# Side-chain requirements of a minibinder against a RelE/ParE family toxin

The target is a type II toxin-antitoxin system RelE/ParE family toxin from Chloroflexota.

Target sequence: MPVRVELIPEAVEDLSGYARTGNLPLFVKKLLRLEEVGPDAGLPLGRGLTGWRKIVVGDRDWRIIFTTDPDTTVATVWVIGDRDDAECYDIAQRRVDALAKTQPRAASLAAVMFQISQARKTPKKKR

Starting minibinder: GPPPPEDFKLDPKEGRFSARDIAQISRLVEQAMEELDEAALRKFYDLLMKLLSALAEAFRSGNPEDVDYNEYMAELQAIIEKGKKKKKKKR

Predicted complex (target, then binder):
């Protein structure tokens, strides 16, 4: 199911190092496939991270980290890099938080990510 | 209980690159790597990084249209064209 792929400027900035080493075409190929196929081009980023997906690029475990809207019409790329899944999610959270200051839809996503973070950190007493 | 799935859709006017923009940038980078000497390639990357930084800042401030993307792309292309002329004369 086709989607429009959009990258936030920070994700495009992530690509600059790969451009310098001639690897940008590998990322372009995956981004165009994401556009043609939709979110099934990627895998879930992690358990409990509903809506967050990754695409593995190359043989060095580089990742494109994206979400889609509920109507599955736009895929937003938040992070590109060689970090593991947890680190990529942490970077994405910081970027969503920064964007939330000026963009209401990012603020909604930031709130959900914060609630997930708090649920993982505050186990209920059982002692 | 766990929160419900997030209903999320970003506004397209929020200063985002499309996959097509990245493909365009990729083509320019490939041309720059092929046509430019080291000094000109450094200037090309400096300008590209300036564009990316400007877009990131404009996005964070909620003013993504403050950056003229097409003007930056035209300047990047001009650096490549200047390098083509210099390389052609050298050969």
């Amino acid at each position: 199911m086709p989607v429009r792929v959009e990258l936030i400027p920070e994700a495009v900035e992530d690509l600059s190092g790969y451009a310098r080493t001639g690897n940008l075409p590998l990322f372009v190929k995956k981004l165009l496939r994401l556009e043609e196929v939709g979110p099934d081009a990627g895998l879930p980023l992690g358990r409990g991270l509903t809506g967050w997906r990754k695409i593995v690029v190359g043989d060095r475990d580089w990742r494109i980290i994206f979400t889609t809207d509920p109507d599955t019409t736009v895929a937003t790329v938040w992070v590109i890099g060689d970090r593991d899944d947890a680190e990529c999610y942490d970077i994405a959270q910081r970027r969503v938080d920064a964007l939330a200051k000026t963009q209401p839809r990012a603020a909604s996503l930031a709130a959900v990510m914060f609630q997930i973070s708090q649920a993982r950190k505050t186990p209920k007493k059982k002692r | 209980g766990p929160p419900p799935p997030e209903d999320f859709k970003l506004d397209p006017k929020e200063g985002r690159f499309s996959a097509r923009d990245i493909a365009q940038i990729s083509r320019l980078v490939e041309q720059a790597m092929e046509e430019l000497d080291e000094a000109a390639l450094r200037k090309f990357y400096d300008l590209l990084m300036k564009l990316l930084s400007a877009l990131a800042e404009a996005f964070r401030s909620g003013n993504p249209e403050d950056v003229d993307y097409n003007e930056y792309m035209a300047e990047l292309q001009a650096i490549i064209e200047k390098g083509k002329k210099k390389k052609k004369k050298k050969r």

All structures and binding effects described here are predicted by computation, and none is measured.

## The binder's N-terminal loop and first helix

Trial 1 introduces p.Phe17Met, and the design ranks lower than the starting binder, which remains the current lead. Phe17, in the binder's loop, forms a backbone hydrogen bond with target Leu7 and lies against target Pro9 and Val12. With methionine, no reliable binding arrangement emerges. A flexible chain may replace the ring poorly in this setting, but there are no new contacts to confirm it.

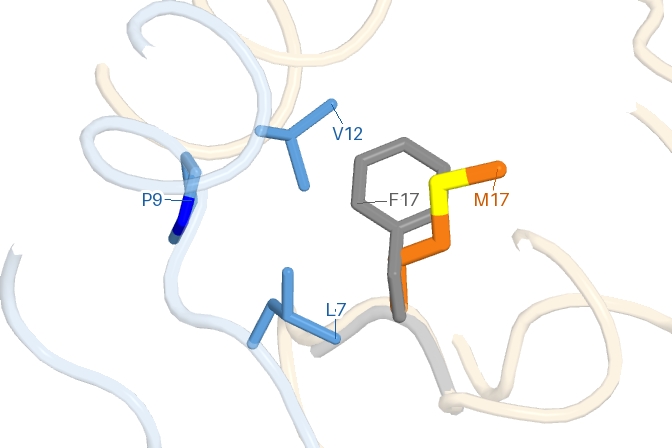
The p.Phe17Met edit beside target Leu7, Pro9 and Val12, with the old side chain in gray, the new one in orange and target residues in blue. Only one of the repeated predictions is pictured each time, with dashes for its possible hydrogen bonds; the description keeps to bonds found in a majority of the models.

In trial 2, p.Met33Asn has a negative predicted effect. Met33, in the binder's first helix, rests on target Gly22, whereas the asparagine variant cannot be placed with confidence. A short polar side chain plausibly covers this glycine less well than a long nonpolar one.

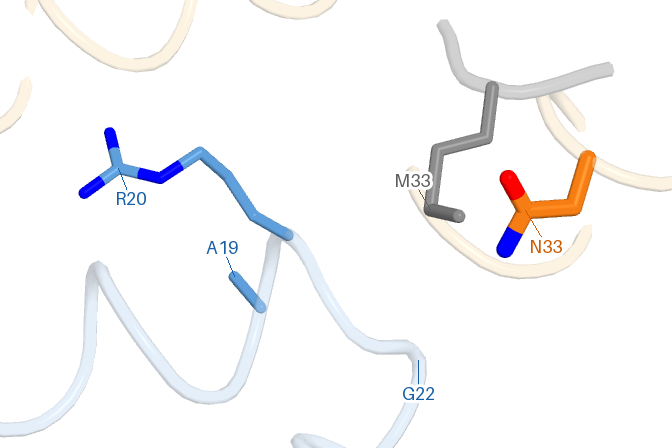
The p.Met33Asn edit near target Ala19, Arg20 and Gly22.

With p.Ala19Val in trial 3, the modelled interface deteriorates. Binder Ala19, in the first helix, touches target Val5 and hydrogen-bonds to it backbone to backbone. Valine instead meets target Leu31, Leu32 and Glu35, and the binder shifts. The second helix gains contacts, but the bond to Val5 disappears. The extra bulk probably hinders a close approach to the target's strand.

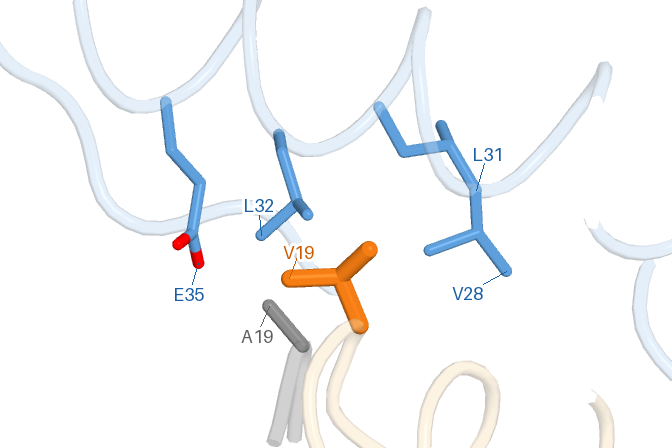
The p.Ala19Val edit among target Val28, Leu31, Leu32 and Glu35, with the old binder laid onto the new pose.

Trial 4 tests p.Glu14Leu, which ranks lower. Glu14, in the binder's loop, lies against target Gln103, and the leucine variant yields no dependable pose. A hydrophobic residue may suit this polar neighbor poorly, although that single contact hardly explains the result.

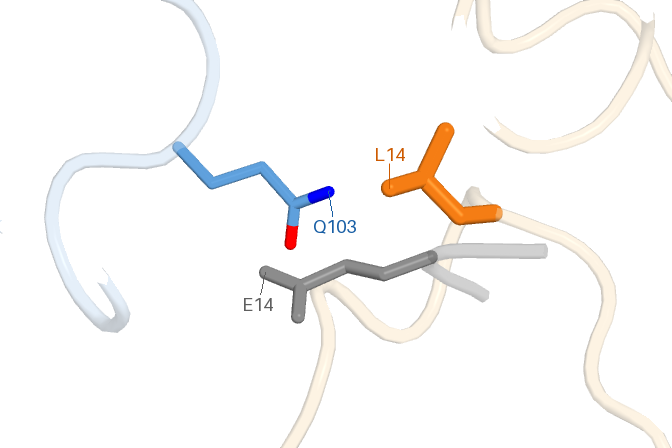
The p.Glu14Leu edit next to target Gln103.

Trial 5 combines p.Phe17Met + p.Val29Gln. The modelled interface improves greatly, and this design becomes the current lead. Binder Met17 retains the backbone bond to target Leu7 and the contact with Val12, but not that with Pro9. In the first helix, Val29 touches target Ala19, while its replacement hydrogen-bonds to the backbone of target Gly22 and lies against Gly22 and Pro25. The binder shifts, bringing its Ala23 to target Leu32 and its Ser26 to target Val28.

Because methionine alone ranks lower in trial 1, the comparison points to glutamine, at least alongside Met17. Its amide probably supplies a partner for target backbone that valine cannot offer.

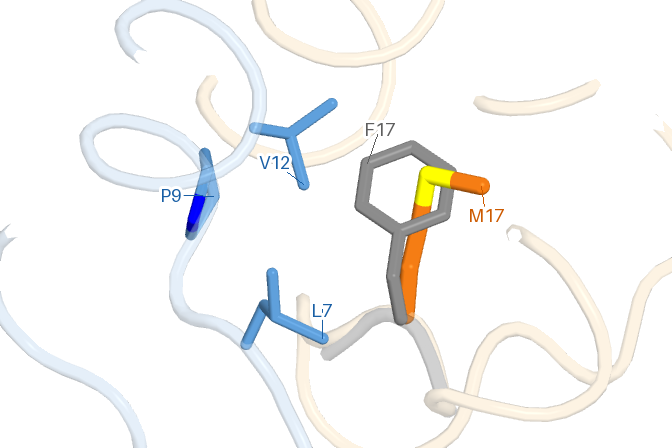
The p.Phe17Met edit beside target Leu7, Pro9 and Val12.

## The two helices against the target

The edit in trial 6 is p.Leu52Arg, and its predicted effect is strongly negative. Leu52, in the binder's second helix, sits against target Val12, Ser16 and Leu24. Arginine keeps Val12 and forms a salt bridge with target Glu13, but the binder moves and its Gln29 loses hold of target Gly22. The new charge pair apparently cannot make up for the nonpolar fit and the hydrogen bond it displaces.

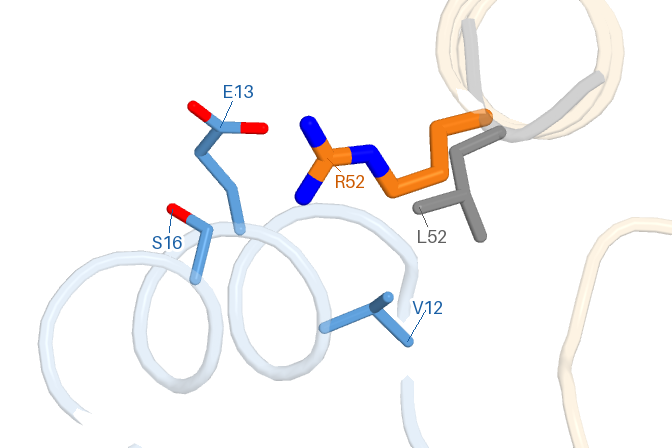
The p.Leu52Arg edit near target Val12, Glu13 and Ser16, with the old binder laid onto the new pose.

In trial 7, p.Gln29Glu + p.Arg60Met ranks far lower, and no trustworthy complex is obtained. In the current lead, binder Gln29 bonds to the backbone of target Gly22, while Arg60, in the second helix, touches target Pro9 and pairs with target Glu10. Glutamate lacks glutamine's hydrogen-bond donor, and methionine cannot form a salt bridge. Either loss could be responsible.

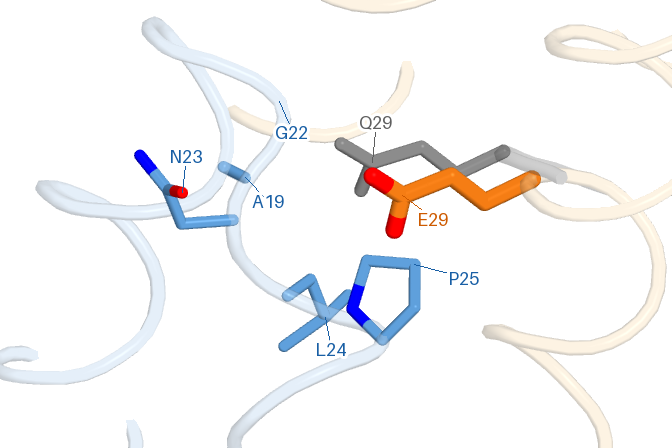
The p.Gln29Glu edit beside target Ala19, Gly22, Asn23, Leu24 and Pro25.

Trial 8 makes the single edit p.Gln29Asp, and the modelled interface deteriorates sharply. Aspartate still touches target Pro25 but neither contacts Gly22 nor bonds to its backbone. The binder's second helix also loses links to target Val12, Glu13 and Arg20. A short, negatively charged side chain seems unable to replace a longer, neutral amide that can donate hydrogen bonds.

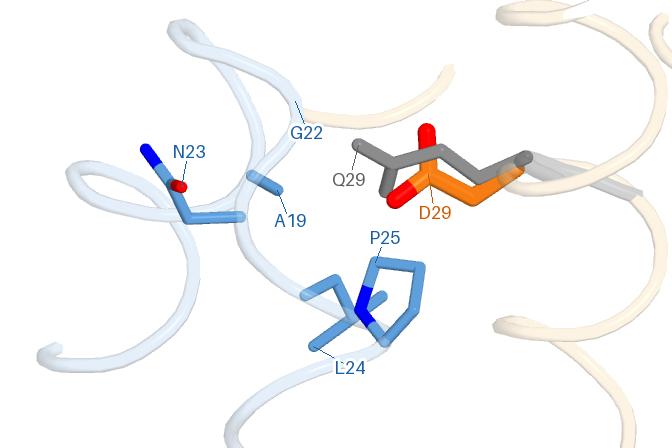
The p.Gln29Asp edit beside target Ala19, Gly22, Asn23, Leu24 and Pro25.

For p.Gln29Val + p.Leu52His, in trial 9, the predicted effect is strongly negative. Binder Val29 returns to target Ala19, giving up the bond to Gly22. Binder His52 bonds to the backbone of target Pro9 and touches Val12 and Glu13, but leaves Ser16 and Leu24 as the pose changes. The two edits cannot be separated here, although the result agrees with the earlier preferences for glutamine and leucine.

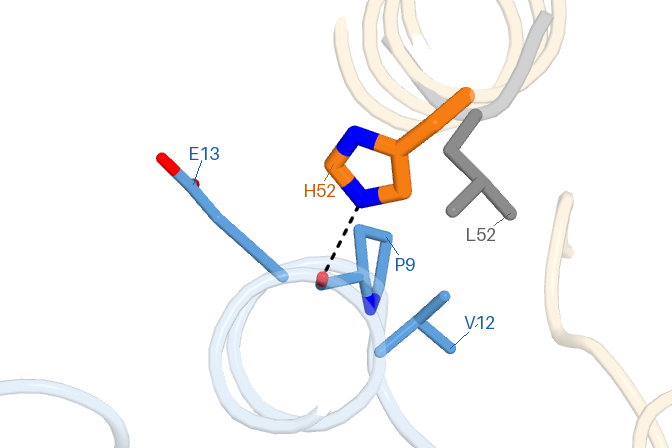
The p.Leu52His edit near target Pro9, Val12 and Glu13, with the old binder laid onto the new pose.

Trial 10 introduces p.Phe59Leu, which ranks higher and is carried forward in the current lead. Both side chains lie against target Pro9 from the binder's second helix, so the contacts do not explain the gain. Leucine may simply fit the proline more comfortably while keeping the contact nonpolar.

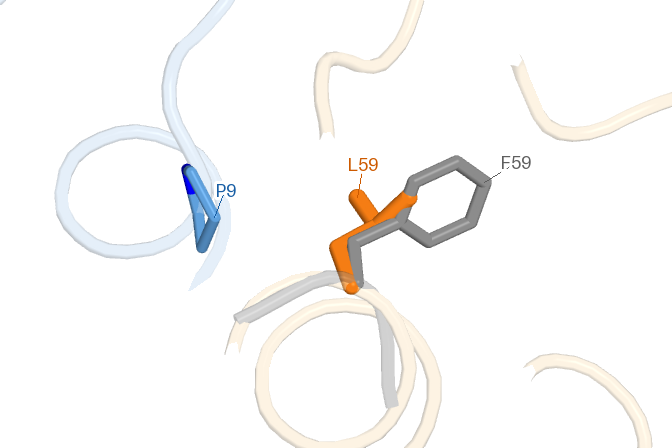
The p.Phe59Leu edit against target Pro9.

With p.Ser26Phe + p.Gln29Tyr in trial 11, the design ranks far lower. In the current lead, the binder's small Ser26 fits against target Leu24 and Val28, about a helical turn from Gln29 and its bond to target Gly22. With aromatic rings at both positions, the binding arrangement becomes uncertain. Crowding and loss of the amide are both plausible causes, and neither edit is tested alone.

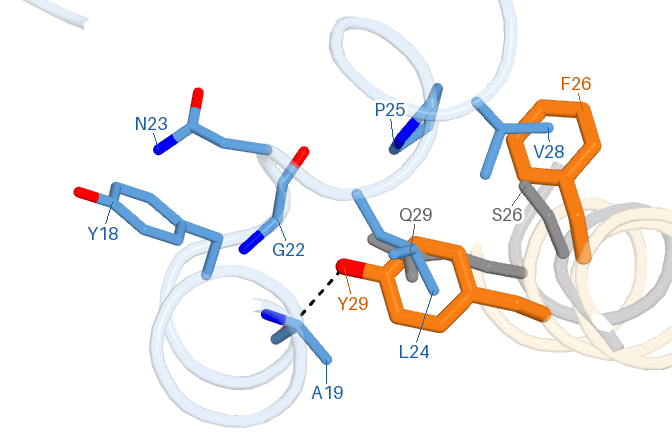
The p.Ser26Phe + p.Gln29Tyr edits near target Tyr18, Ala19, Gly22, Leu24, Pro25 and Val28.

## The binder's loops and the surfaces around target Val5 and Arg20

Trial 12 tests p.Ser18Tyr, and the modelled interface deteriorates markedly. Ser18, in the binder's loop, only grazes target Val5, Glu6 and Leu7. Tyrosine makes fuller contact with target Arg4 and Glu6, but the binder shifts and its Arg16 loses a hydrogen bond to target Thr76. The ring probably disturbs the loop's alignment along the target's strand.

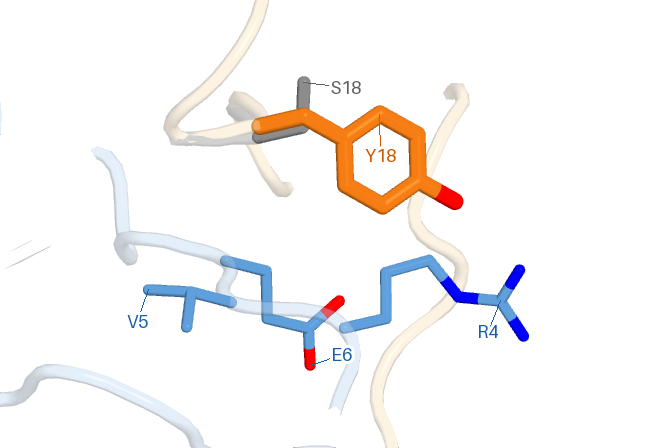
The p.Ser18Tyr edit beside target Arg4, Val5 and Glu6.

In trial 13, p.Tyr45Asn + p.Met49Ala has a positive predicted effect, and both edits enter the current lead. Both shorten side chains in the binder's second helix. Asn45 keeps tyrosine's contact with target Arg20 but not Gly22, and Ala49 touches target Ser16 and Arg20 as methionine does.

The binder settles differently: its Gln29 exchanges the bond to target Gly22 for bonds to the backbones of target Ala19 and Leu24, and its Leu52 reaches target Leu15. Less bulk may allow a closer fit, but the credit belongs to the pair.

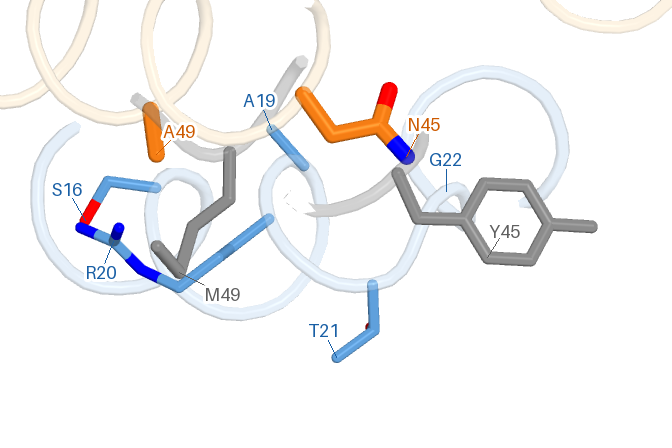
The p.Tyr45Asn + p.Met49Ala edits near target Ser16, Ala19, Arg20, Thr21 and Gly22.

Trial 14 pairs p.Ala19Met + p.Ala56Arg and ranks lower. Binder Met19 still touches target Val5 and extends to Leu31, Leu32 and Glu35, but the backbone bond to Val5 is lost, as with valine. Arg56, in the second helix, meets the same target residues as alanine: Pro9, Val12 and Glu13. The binder shifts, and its Arg20 loses a salt bridge to target Glu35. Bulk at position 19 is again a likely cause, though arginine may contribute.

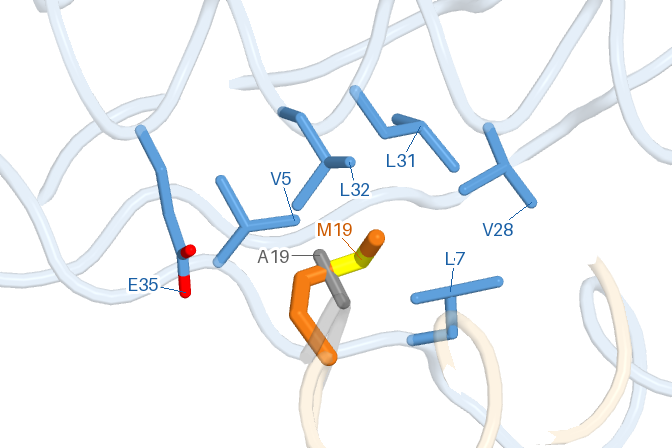
The p.Ala19Met edit among target Val5, Leu7, Val28, Leu31, Leu32 and Glu35.

The predicted effect of p.Pro12Ile + p.Ala49Glu, in trial 15, is about neutral, and the current lead stands. Binder loop position 12 has no lasting target contact with either residue. Binder Glu49 keeps alanine's contacts and adds a salt bridge to target Arg20, while binder Asp46 loses its own. In the shifted pose, binder Asp11 pairs with target Arg4, but binder Lys13 brings a like charge close to that arginine. These gains and losses may cancel.

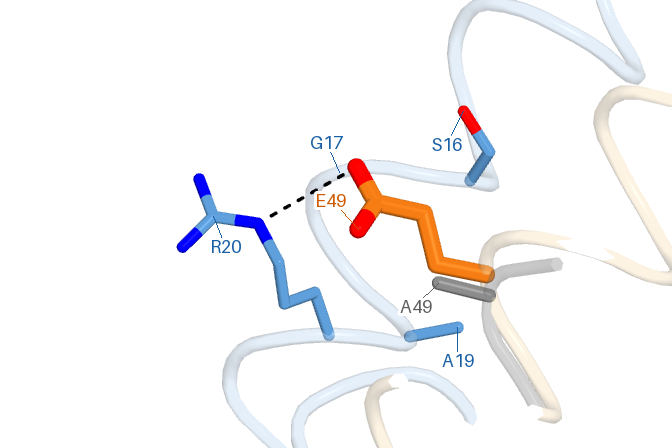
The p.Ala49Glu edit near target Ser16, Gly17, Ala19 and Arg20.

In trial 16, p.Lys9Asp + p.Pro64Val ranks about level with the current lead and is not retained. Neither binder loop position touches the target consistently, before or after the edits. The pose moves, but the lack of direct contact probably explains why even a charge reversal matters little.

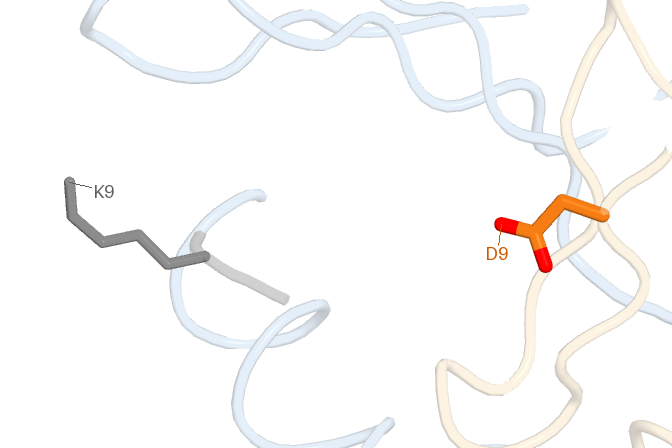
The p.Lys9Asp edit, with the old binder laid onto the new pose and no target residue close enough to be drawn.

## The resulting design

The best design is that of trial 13, carrying p.Phe17Met + p.Val29Gln + p.Tyr45Asn + p.Met49Ala + p.Phe59Leu. It ranks far higher than the starting binder, and its interface is predicted with confidence.

Final minibinder: GPPPPEDFKLDPKEGRMSARDIAQISRLQEQAMEELDEAALRKFNDLLAKLLSALAEALRSGNPEDVDYNEYMAELQAIIEKGKKKKKKKR

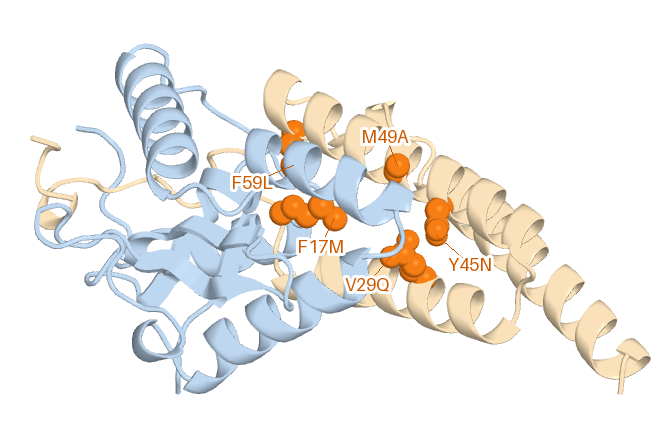
The whole final complex, with the target in pale blue, the binder in pale orange and side chains that differ from the start as orange spheres.

## What this target wants from a binder

The predictions favor a binder that runs closely along the target's strand, with backbone hydrogen bonds from binder positions 17 and 19 to target Leu7 and Val5. Small side chains, Ser18 and Ala19, suit this stretch of the binder. On either side, binder Arg16 bonds to target Thr76 and binder Arg20 pairs with target Glu35.

The clearest modelled preference is for glutamine at binder position 29, whose neutral amide reaches the target backbone around Ala19 to Leu24. In the second helix, the favored design places nonpolar Leu52 against target Val12, Leu15 and Leu24, and Leu59 against target Pro9. Compact Asn45 and Ala49 are favored together opposite target Arg20, which also forms a salt bridge with binder Asp46, although a variant with glutamate at 49 ranks similarly.

The predictions argue against bulk at binder positions 18 and 19, acidic or nonpolar replacements for Gln29, aromatic rings at both 26 and 29, and charge in place of Leu52. An added contact or salt bridge is best avoided when it costs the binder its hydrogen bonds to the target's backbone.